Engineer: Which surface of the target does the binder cover?

Analyst: An N-terminal helix, a neighbouring strand and the acidic loop that follows it, on a bacterial Roadblock/LAMTOR2 domain-containing protein. All structures and changes in binding here come from a computer model's assessment of predicted interfaces, not from measurement.

Engineer: The target sequence is MVLNEILVKLVEEGPLKKVILVDYDGFLIEKVGVEDKEDDLVAAIVRDLLEKIKKITRSSSNSLPIQGIFETTSGLVAFSFFPNNLALFGVSKDGVKIRDVWNSLSKMYKTIAEAL

The starting antibody Fv is VH: QVQLTESGPGLVAPSQSLSITCTVSGFSLTDNNVHWVRQPPGKGLEWLVVIWRSGETDYNSALKSRLSISKDNSKSQVFLKMNSLQTDDTAMYYCARDSIMDYWGQGTTLTVSS VL: DIELTQSPATLSVTPGDSVSLSCRASQSVRMQLHWYQQKSHESPRLLIKYARRLESGIPSRFSGSGSGTDFTLSINSVETEDFGMYFCQQTYTSTLTFGGGTKLEIK

Co-folded model of the target and the binder:
Amino acid sequence: MVLNEILVKLVEEGPLKKVILVDYDGFLIEKVGVEDKEDDLVAAIVRDLLEKIKKITRSSSNSLPIQGIFETTSGLVAFSFFPNNLALFGVSKDGVKIRDVWNSLSKMYKTIAEAL
Amino acid sequence: QVQLTESGPGLVAPSQSLSITCTVSGFSLTDNNVHWVRQPPGKGLEWLVVIWRSGETDYNSALKSRLSISKDNSKSQVFLKMNSLQTDDTAMYYCARDSIMDYWGQGTTLTVSS
Amino acid sequence: DIELTQSPATLSVTPGDSVSLSCRASQSVRMQLHWYQQKSHESPRLLIKYARRLESGIPSRFSGSGSGTDFTLSINSVETEDFGMYFCQQTYTSTLTFGGGTKLEIK
């Protein structure tokens, strides 16, 4: 199964309405679901974001994956930094709970890692 | 039940302006993007513009100086304006949902003729 | 801007033949390449998204392949309802582009 098809299934069946997969050099690998103009900005900032998160969390290169969720008034924004120089960003569907998004991040990591 | 419907003037004289409206139902303009695409008679598809769900826009660079797009989320309407019309702007004008255009309107014909 | 070049411009076939339509991008669009069908006097219809994924309701005789710069739409055993125009489209950049189209016609 191609990586794109895995992501399409996760969006259609899971709590996220879109996902963006980028490499740490800022290149788009995959995007699935509803698109926004700012999606290219996410790709452009990924390395700087990871470095700042490592500093705040006192993490090293061996602390990957690093995952988290931002709760905003517009919904939940999920991120996951994978060991293989990949980062996933996602936006929740309406009305989903933070627990469901967190469980989805854990499943996505395993599924994506197995497809690589 | 997703539907998009274009409405416009049909016939316009050269140098005048075009205003066309896309009315949508079955989805929200706060959750989806809307694109305009035109097709001259017997020719291919030309992407014109997107209005993102945020209200931001991106334009076909060759037409940017003549195009503007806006929307009213509460009325489910997207508005396209094009200035300085010429005869080669004669085309079918479509609105479509999202960047991977899974739903299209039926189109509205614009003829630019004196 | 990313240019999409479709070939051939016209493809004449008999129902039952299998065909392939080509789309080439001027730079990599990864998997962000989609295919549309347009029959006479109709709006375009999405056939394939992300280069290879069939849209719901599209017959399995349609398939897509490729990534990066070279893409193919294949129709196995063309039916009479398949005649019309076929367009590729990229969404890798926010300024979208379409290919020039391939006309699939009888004979």

Numbering is sequential along each chain. H: and L: mark the heavy and light chains, and unprefixed residues belong to the target. Each mutant is built on and compared with the best design so far, the reference. What does H:D58→W do?

Analyst: H:D58, in CDR-H2, forms a salt bridge with K37. The mutant ranks lower and has no reliable pose. Tryptophan probably cannot make up for the lost charge pair.

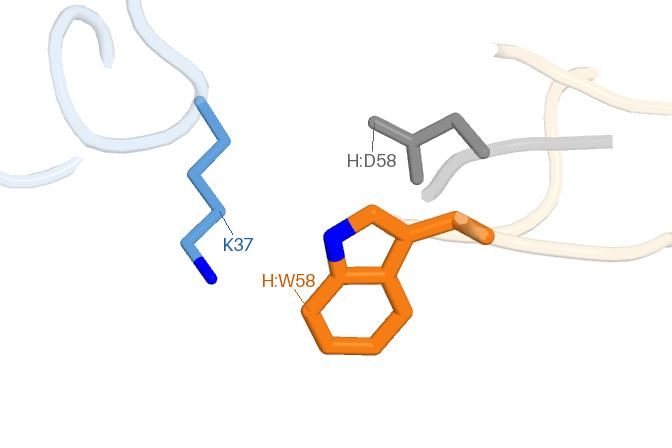
H:D58→W beside K37, with the old side chain gray, the new one orange and target residues blue. Only one of the repeated predictions is pictured each time, with dashes for its possible hydrogen bonds; a bond that most other predictions lack is treated as absent in the text.

Engineer: And H:D58→S + L:Y50→L?

Analyst: Besides that bridge, this changes a CDR-L2 tyrosine lying against N4, V8 and V32. It is inferior by the score, and its placement is uncertain. Losing either the charge or the ring could be responsible.

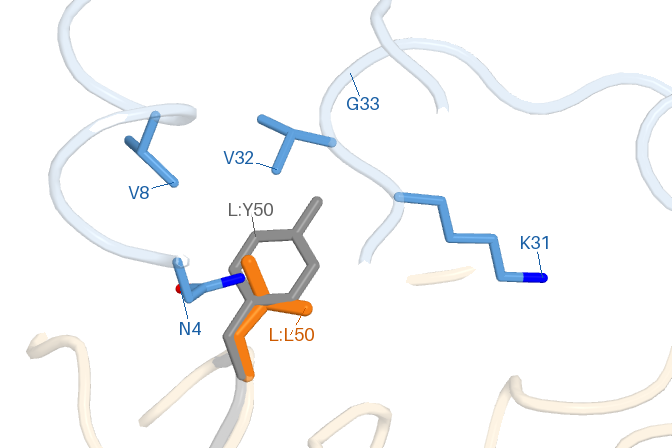
L:Y50→L, overlaid on the earlier pose, with N4, V8 and V32.

Engineer: What about H:R53→E + L:Y50→V + L:Y92→H?

Analyst: H:R53 pairs with D36 and touches V34, though it sits near the positive K17 and K18. L:Y50 covers the helix and strand, and L:Y92 grazes L28 and D40. The trio ranks lower, without a dependable pose. Glutamate might repel D36, but its effect is not isolated.

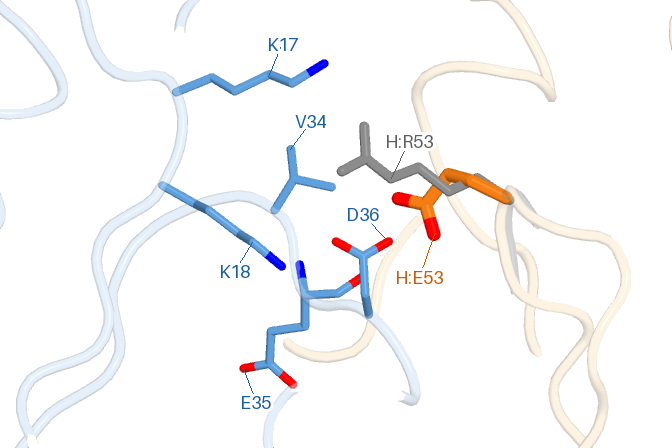
H:R53→E, overlaid on the earlier pose, with K17, K18 and D36.

Engineer: Suppose the charge stays positive, with H:R53→K + H:S54→K?

Analyst: The arginine bridges to D36, while H:S54 has no lasting contact. This mutant ranks lower, and the model cannot place it with confidence. Lysine may pair less well with D36, or the extra charge may be unwelcome near K17 and K18.

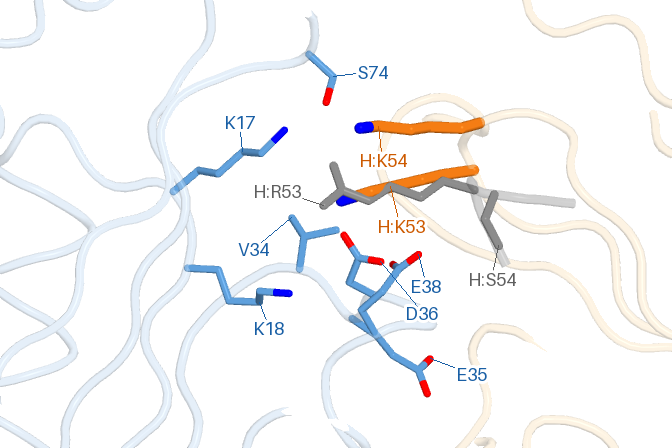
H:R53→K + H:S54→K near K17, K18 and D36.

Engineer: How does H:D98→E + L:M31→S fare?

Analyst: H:D98, in CDR-H3, has no stable contact, and L:M31, in CDR-L1, rests on E30. The pair ranks higher and becomes the reference. L:S31 touches N4 and hydrogen-bonds to E30 through both backbone and side chain. H:E98 still has no stable contact, and H:R53 leaves V34. A small hydroxyl plausibly suits the carboxylate, although the two substitutions share the credit.

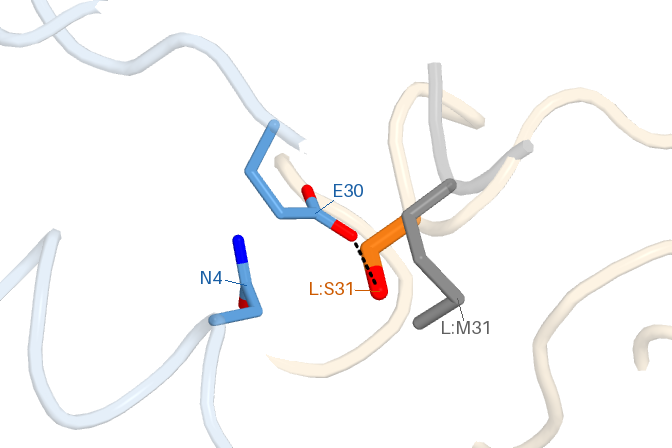
L:M31→S with N4 and E30.

Engineer: What happens with H:N33→H?

Analyst: This CDR-H1 asparagine hydrogen-bonds to the backbone of E35. The mutant ranks far lower, and no credible pose emerges. The bulkier ring probably cannot reproduce the amide's bonding geometry.

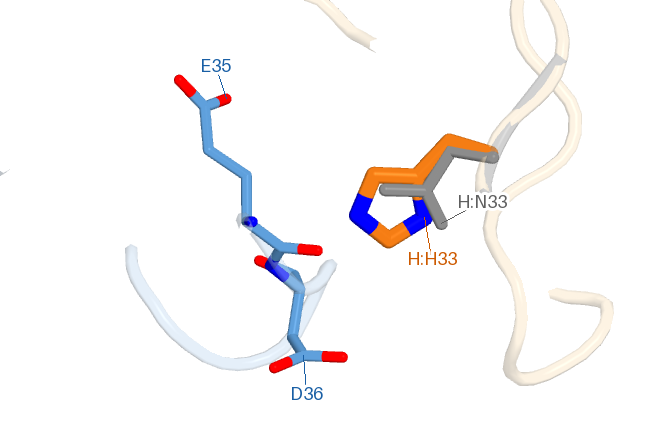
H:N33→H, overlaid on the earlier pose, with E35 and D36.

Engineer: And a charge reversal, L:R30→E?

Analyst: L:R30 lies against I29. By the score, glutamate is far inferior, and the pose is unreliable. That one contact hardly explains the drop, though a new acid near the target's E30 could be repelled.

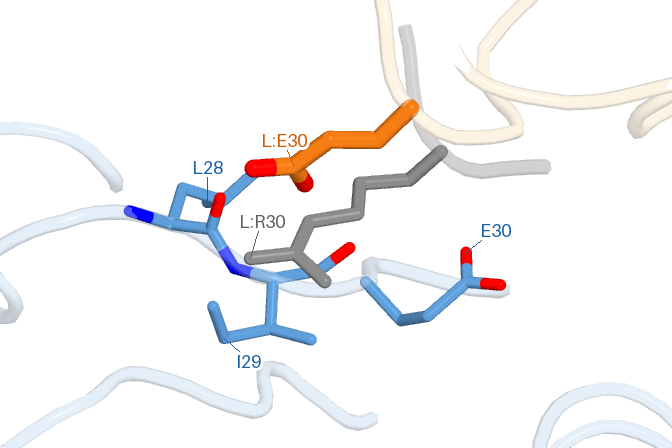
L:R30→E beside L28, I29 and E30.

Engineer: What of H:S99→R + L:Y50→M?

Analyst: H:S99 hydrogen-bonds to E35. In this reference, L:Y50 covers V8 and V32 and bonds to the G33 backbone. The mutant ranks lower. H:R99 gains a salt bridge to E35 but approaches the positive K31, and L:M50 only brushes N4, I29 and E30. A few contacts form elsewhere, but L:R30 loses I29 and L:S31 loses a bond to E30. The new bridge apparently does not offset the losses.

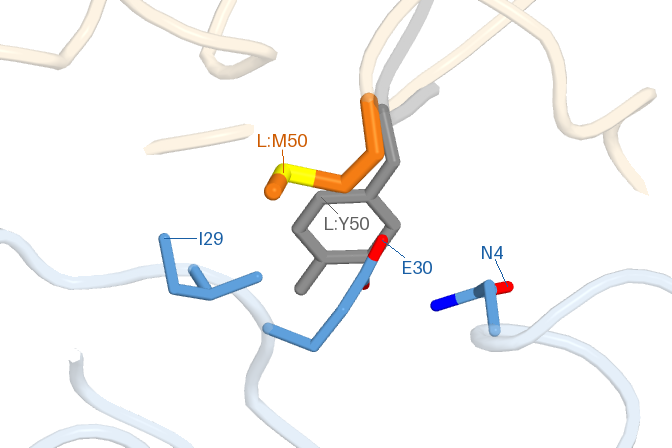
L:Y50→M with N4, I29 and E30, the old binder overlaid on the new pose.

Engineer: What does H:R53→Y do alone?

Analyst: The arginine still pairs with D36, close to K17 and K18. Tyrosine ranks far lower and yields no trustworthy pose. The salt bridge seems to be worth more than relief from the nearby lysines.

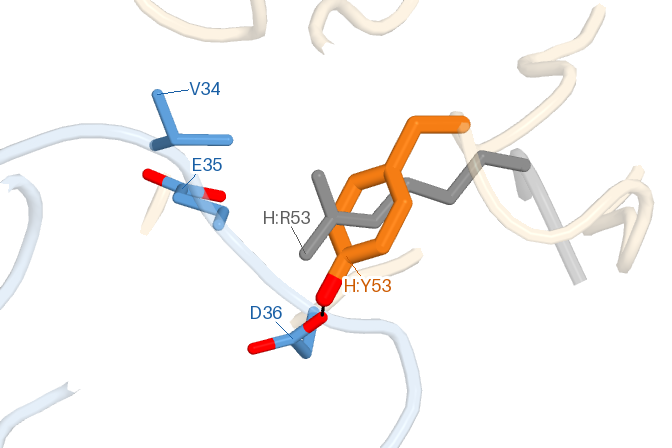
H:R53→Y with V34, E35 and D36.

Engineer: And L:R52→K?

Analyst: L:R52, in CDR-L2, leans on V2. The ranking is about level, so the reference stays. Lysine holds no steady contact, which suggests that touching V2 contributes little.

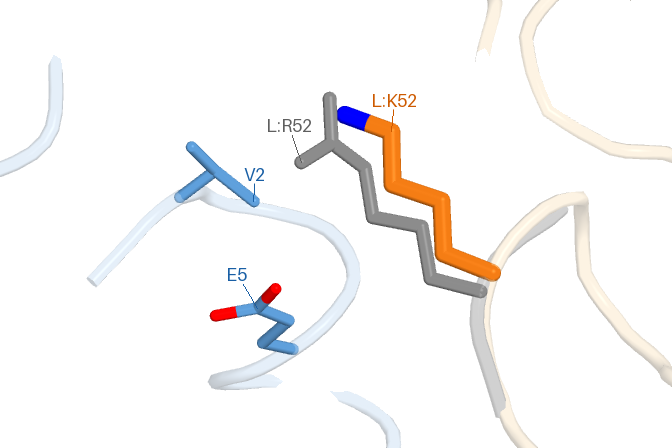
L:R52→K near V2 and E5.

Engineer: How about L:Y50→K + L:Y92→H + L:S94→P?

Analyst: L:Y50 contacts V8, V32 and G33. In CDR-L3, L:Y92 now rests on L28 and bonds to its backbone, while L:S94 skims D40. The combination is inferior by the score. L:K50 bridges to E30 and bonds to the K31 backbone, but the other two lose contact, and L:S31 gives up a bond to E30. Losing both tyrosines may outweigh the new charge pair.

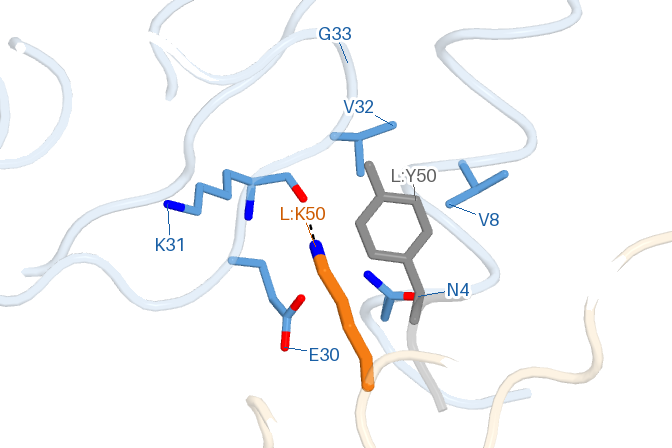
L:Y50→K among V8, E30, K31 and V32.

Engineer: What does L:S31→L give?

Analyst: The serine touches N4 and bonds twice to E30. Leucine ranks far lower, with no convincing pose. It lacks the hydroxyl, and its branched side chain may crowd a spot that tolerates flexible methionine.

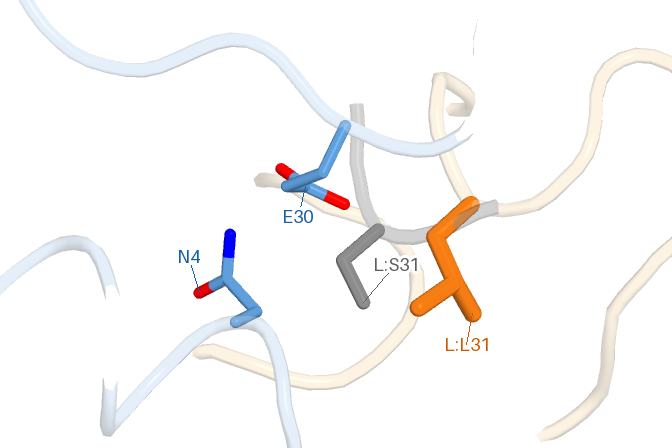
L:S31→L with N4 and E30.

Engineer: And L:R52→N?

Analyst: Again this replaces the arginine on V2. The mutant is superior by the score and becomes the reference. L:N52 hydrogen-bonds to N4 and E5, and H:R53 is no longer close to K18. The short amide seems better placed than arginine or lysine to engage the helix's polar side chains.

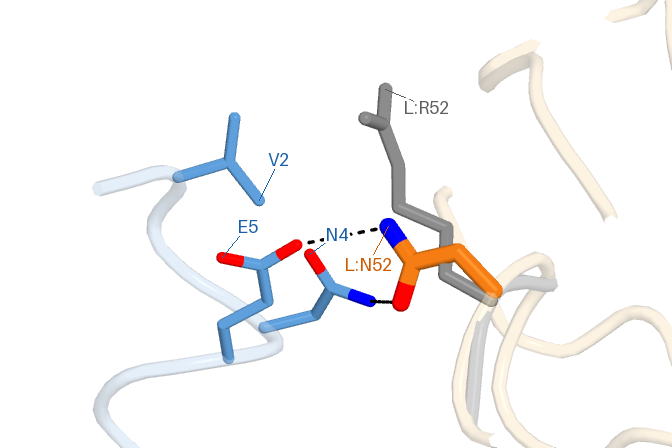
L:R52→N with V2, N4 and E5.

Engineer: What about L:Q32→N?

Analyst: This CDR-L1 glutamine bonds to E30 and the K31 backbone, and also lies against K31. Asparagine ranks far lower, and its pose is in doubt. With one methylene fewer, the amide probably cannot reach both partners.

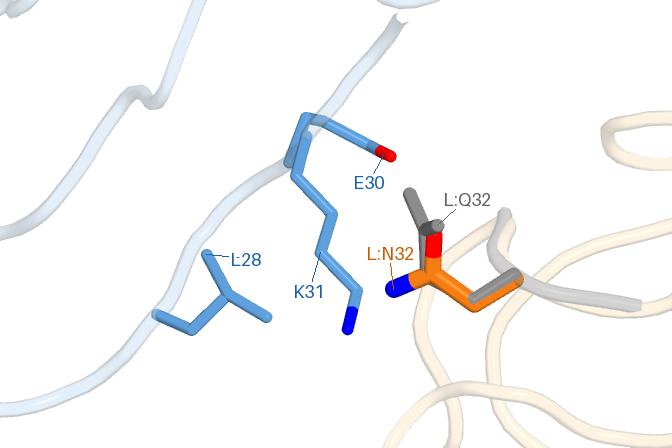
L:Q32→N, overlaid on the earlier pose, with E30 and K31.

Engineer: How does H:N33→H fare on this reference?

Analyst: The asparagine still bonds to the E35 backbone. Histidine is again far inferior by the score and has no reliable pose, reinforcing the inference that this spot needs the compact amide.

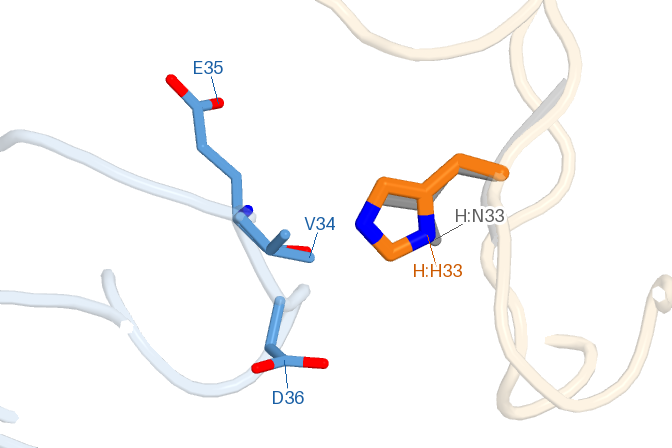
H:N33→H, overlaid on the earlier pose, with V34, E35 and D36.

Engineer: And H:W52→Y + L:R53→I + L:T91→A?

Analyst: H:W52 lies across E35, D36 and K37, L:R53 touches V8, and L:T91 bonds through its backbone to K31. This mutant ranks higher, and all three substitutions carry forward. H:Y52 and L:A91 keep those contacts, while L:I53 packs against E5 as well as V8. H:T57 gains a backbone bond to K37 and H:R53 regains V34, though H:D31 nears the like-charged D94. A smaller ring may let CDR-H2 settle closer, and isoleucine should suit V8, but neither effect is isolated.

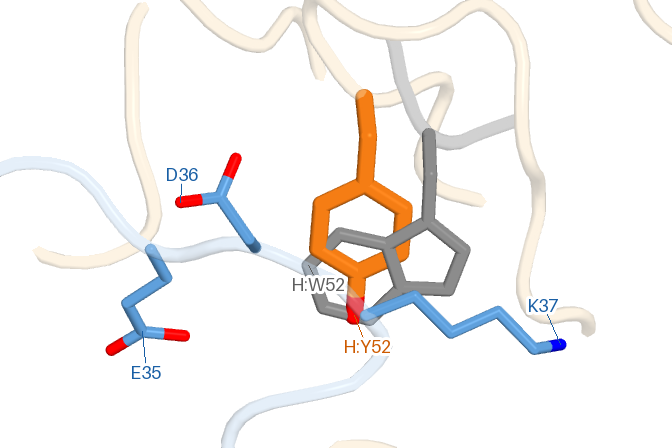
H:W52→Y against E35, D36 and K37.

Engineer: What about reverting with L:N52→R?

Analyst: The asparagine bonds to N4 and E5. Arginine ranks lower. It lies against V2, N4 and E5 without those hydrogen bonds, which supports their being the source of asparagine's advantage.

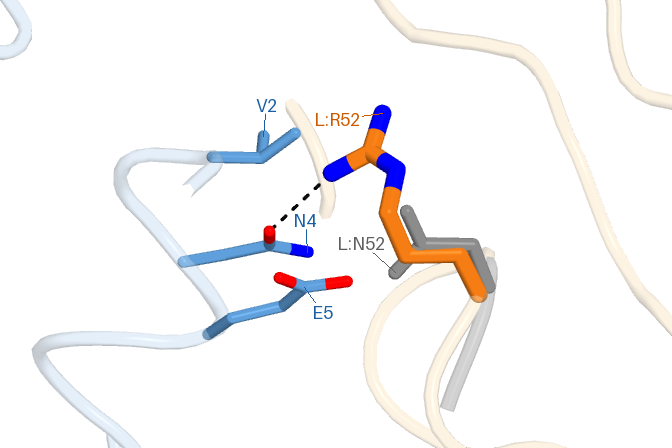
L:N52→R with V2, N4 and E5.

Engineer: And L:S94→A?

Analyst: The serine only grazes D40. The score is essentially unchanged, and the reference stands. Alanine makes no lasting contact, so this position seems peripheral.

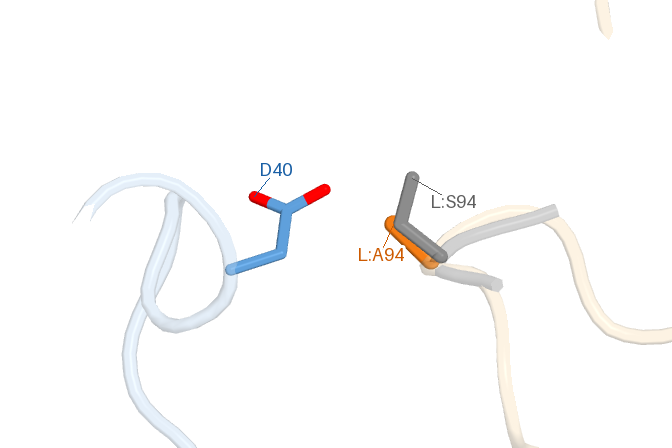
L:S94→A near D40.

Engineer: Which design comes out best overall?

Analyst: The one carrying H:W52→Y + H:D98→E + L:M31→S + L:R52→N + L:R53→I + L:T91→A. It ranks far higher than the start, and its predicted interface is confident. There, H:E98 touches V34 and the framework residue L:K49 pairs with E12.

Its sequence is VH: QVQLTESGPGLVAPSQSLSITCTVSGFSLTDNNVHWVRQPPGKGLEWLVVIYRSGETDYNSALKSRLSISKDNSKSQVFLKMNSLQTDDTAMYYCARESIMDYWGQGTTLTVSS VL: DIELTQSPATLSVTPGDSVSLSCRASQSVRSQLHWYQQKSHESPRLLIKYANILESGIPSRFSGSGSGTDFTLSINSVETEDFGMYFCQQAYTSTLTFGGGTKLEIK

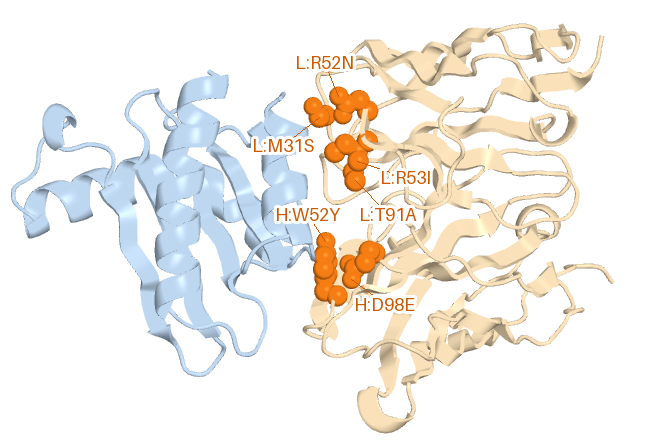
The final complex, with the target pale blue, the binder pale orange and side chains that differ from the start as orange spheres.

Engineer: So what does this target want from a binder?

Analyst: On the E35 to K37 stretch, the predictions favor a compact amide at H:N33, an aromatic ring at H:Y52, and complementary charges, with H:R53 facing D36 and H:D58 facing K37. Along the strand, they favor keeping L:R30, a small hydroxyl at L:S31 and the full reach of L:Q32 toward E30 and K31. On the helix, they favor L:N52 bonding to N4 and E5, with L:Y50 and L:I53 covering V8, although those two are only ever changed alongside other positions.

They disfavor removing the CDR-H2 salt bridges, enlarging H:N33, branched bulk at L:S31, shortening L:Q32 and placing an acid at L:R30. A new salt bridge is no guarantee of better predicted binding when existing packing and hydrogen bonds are lost with it.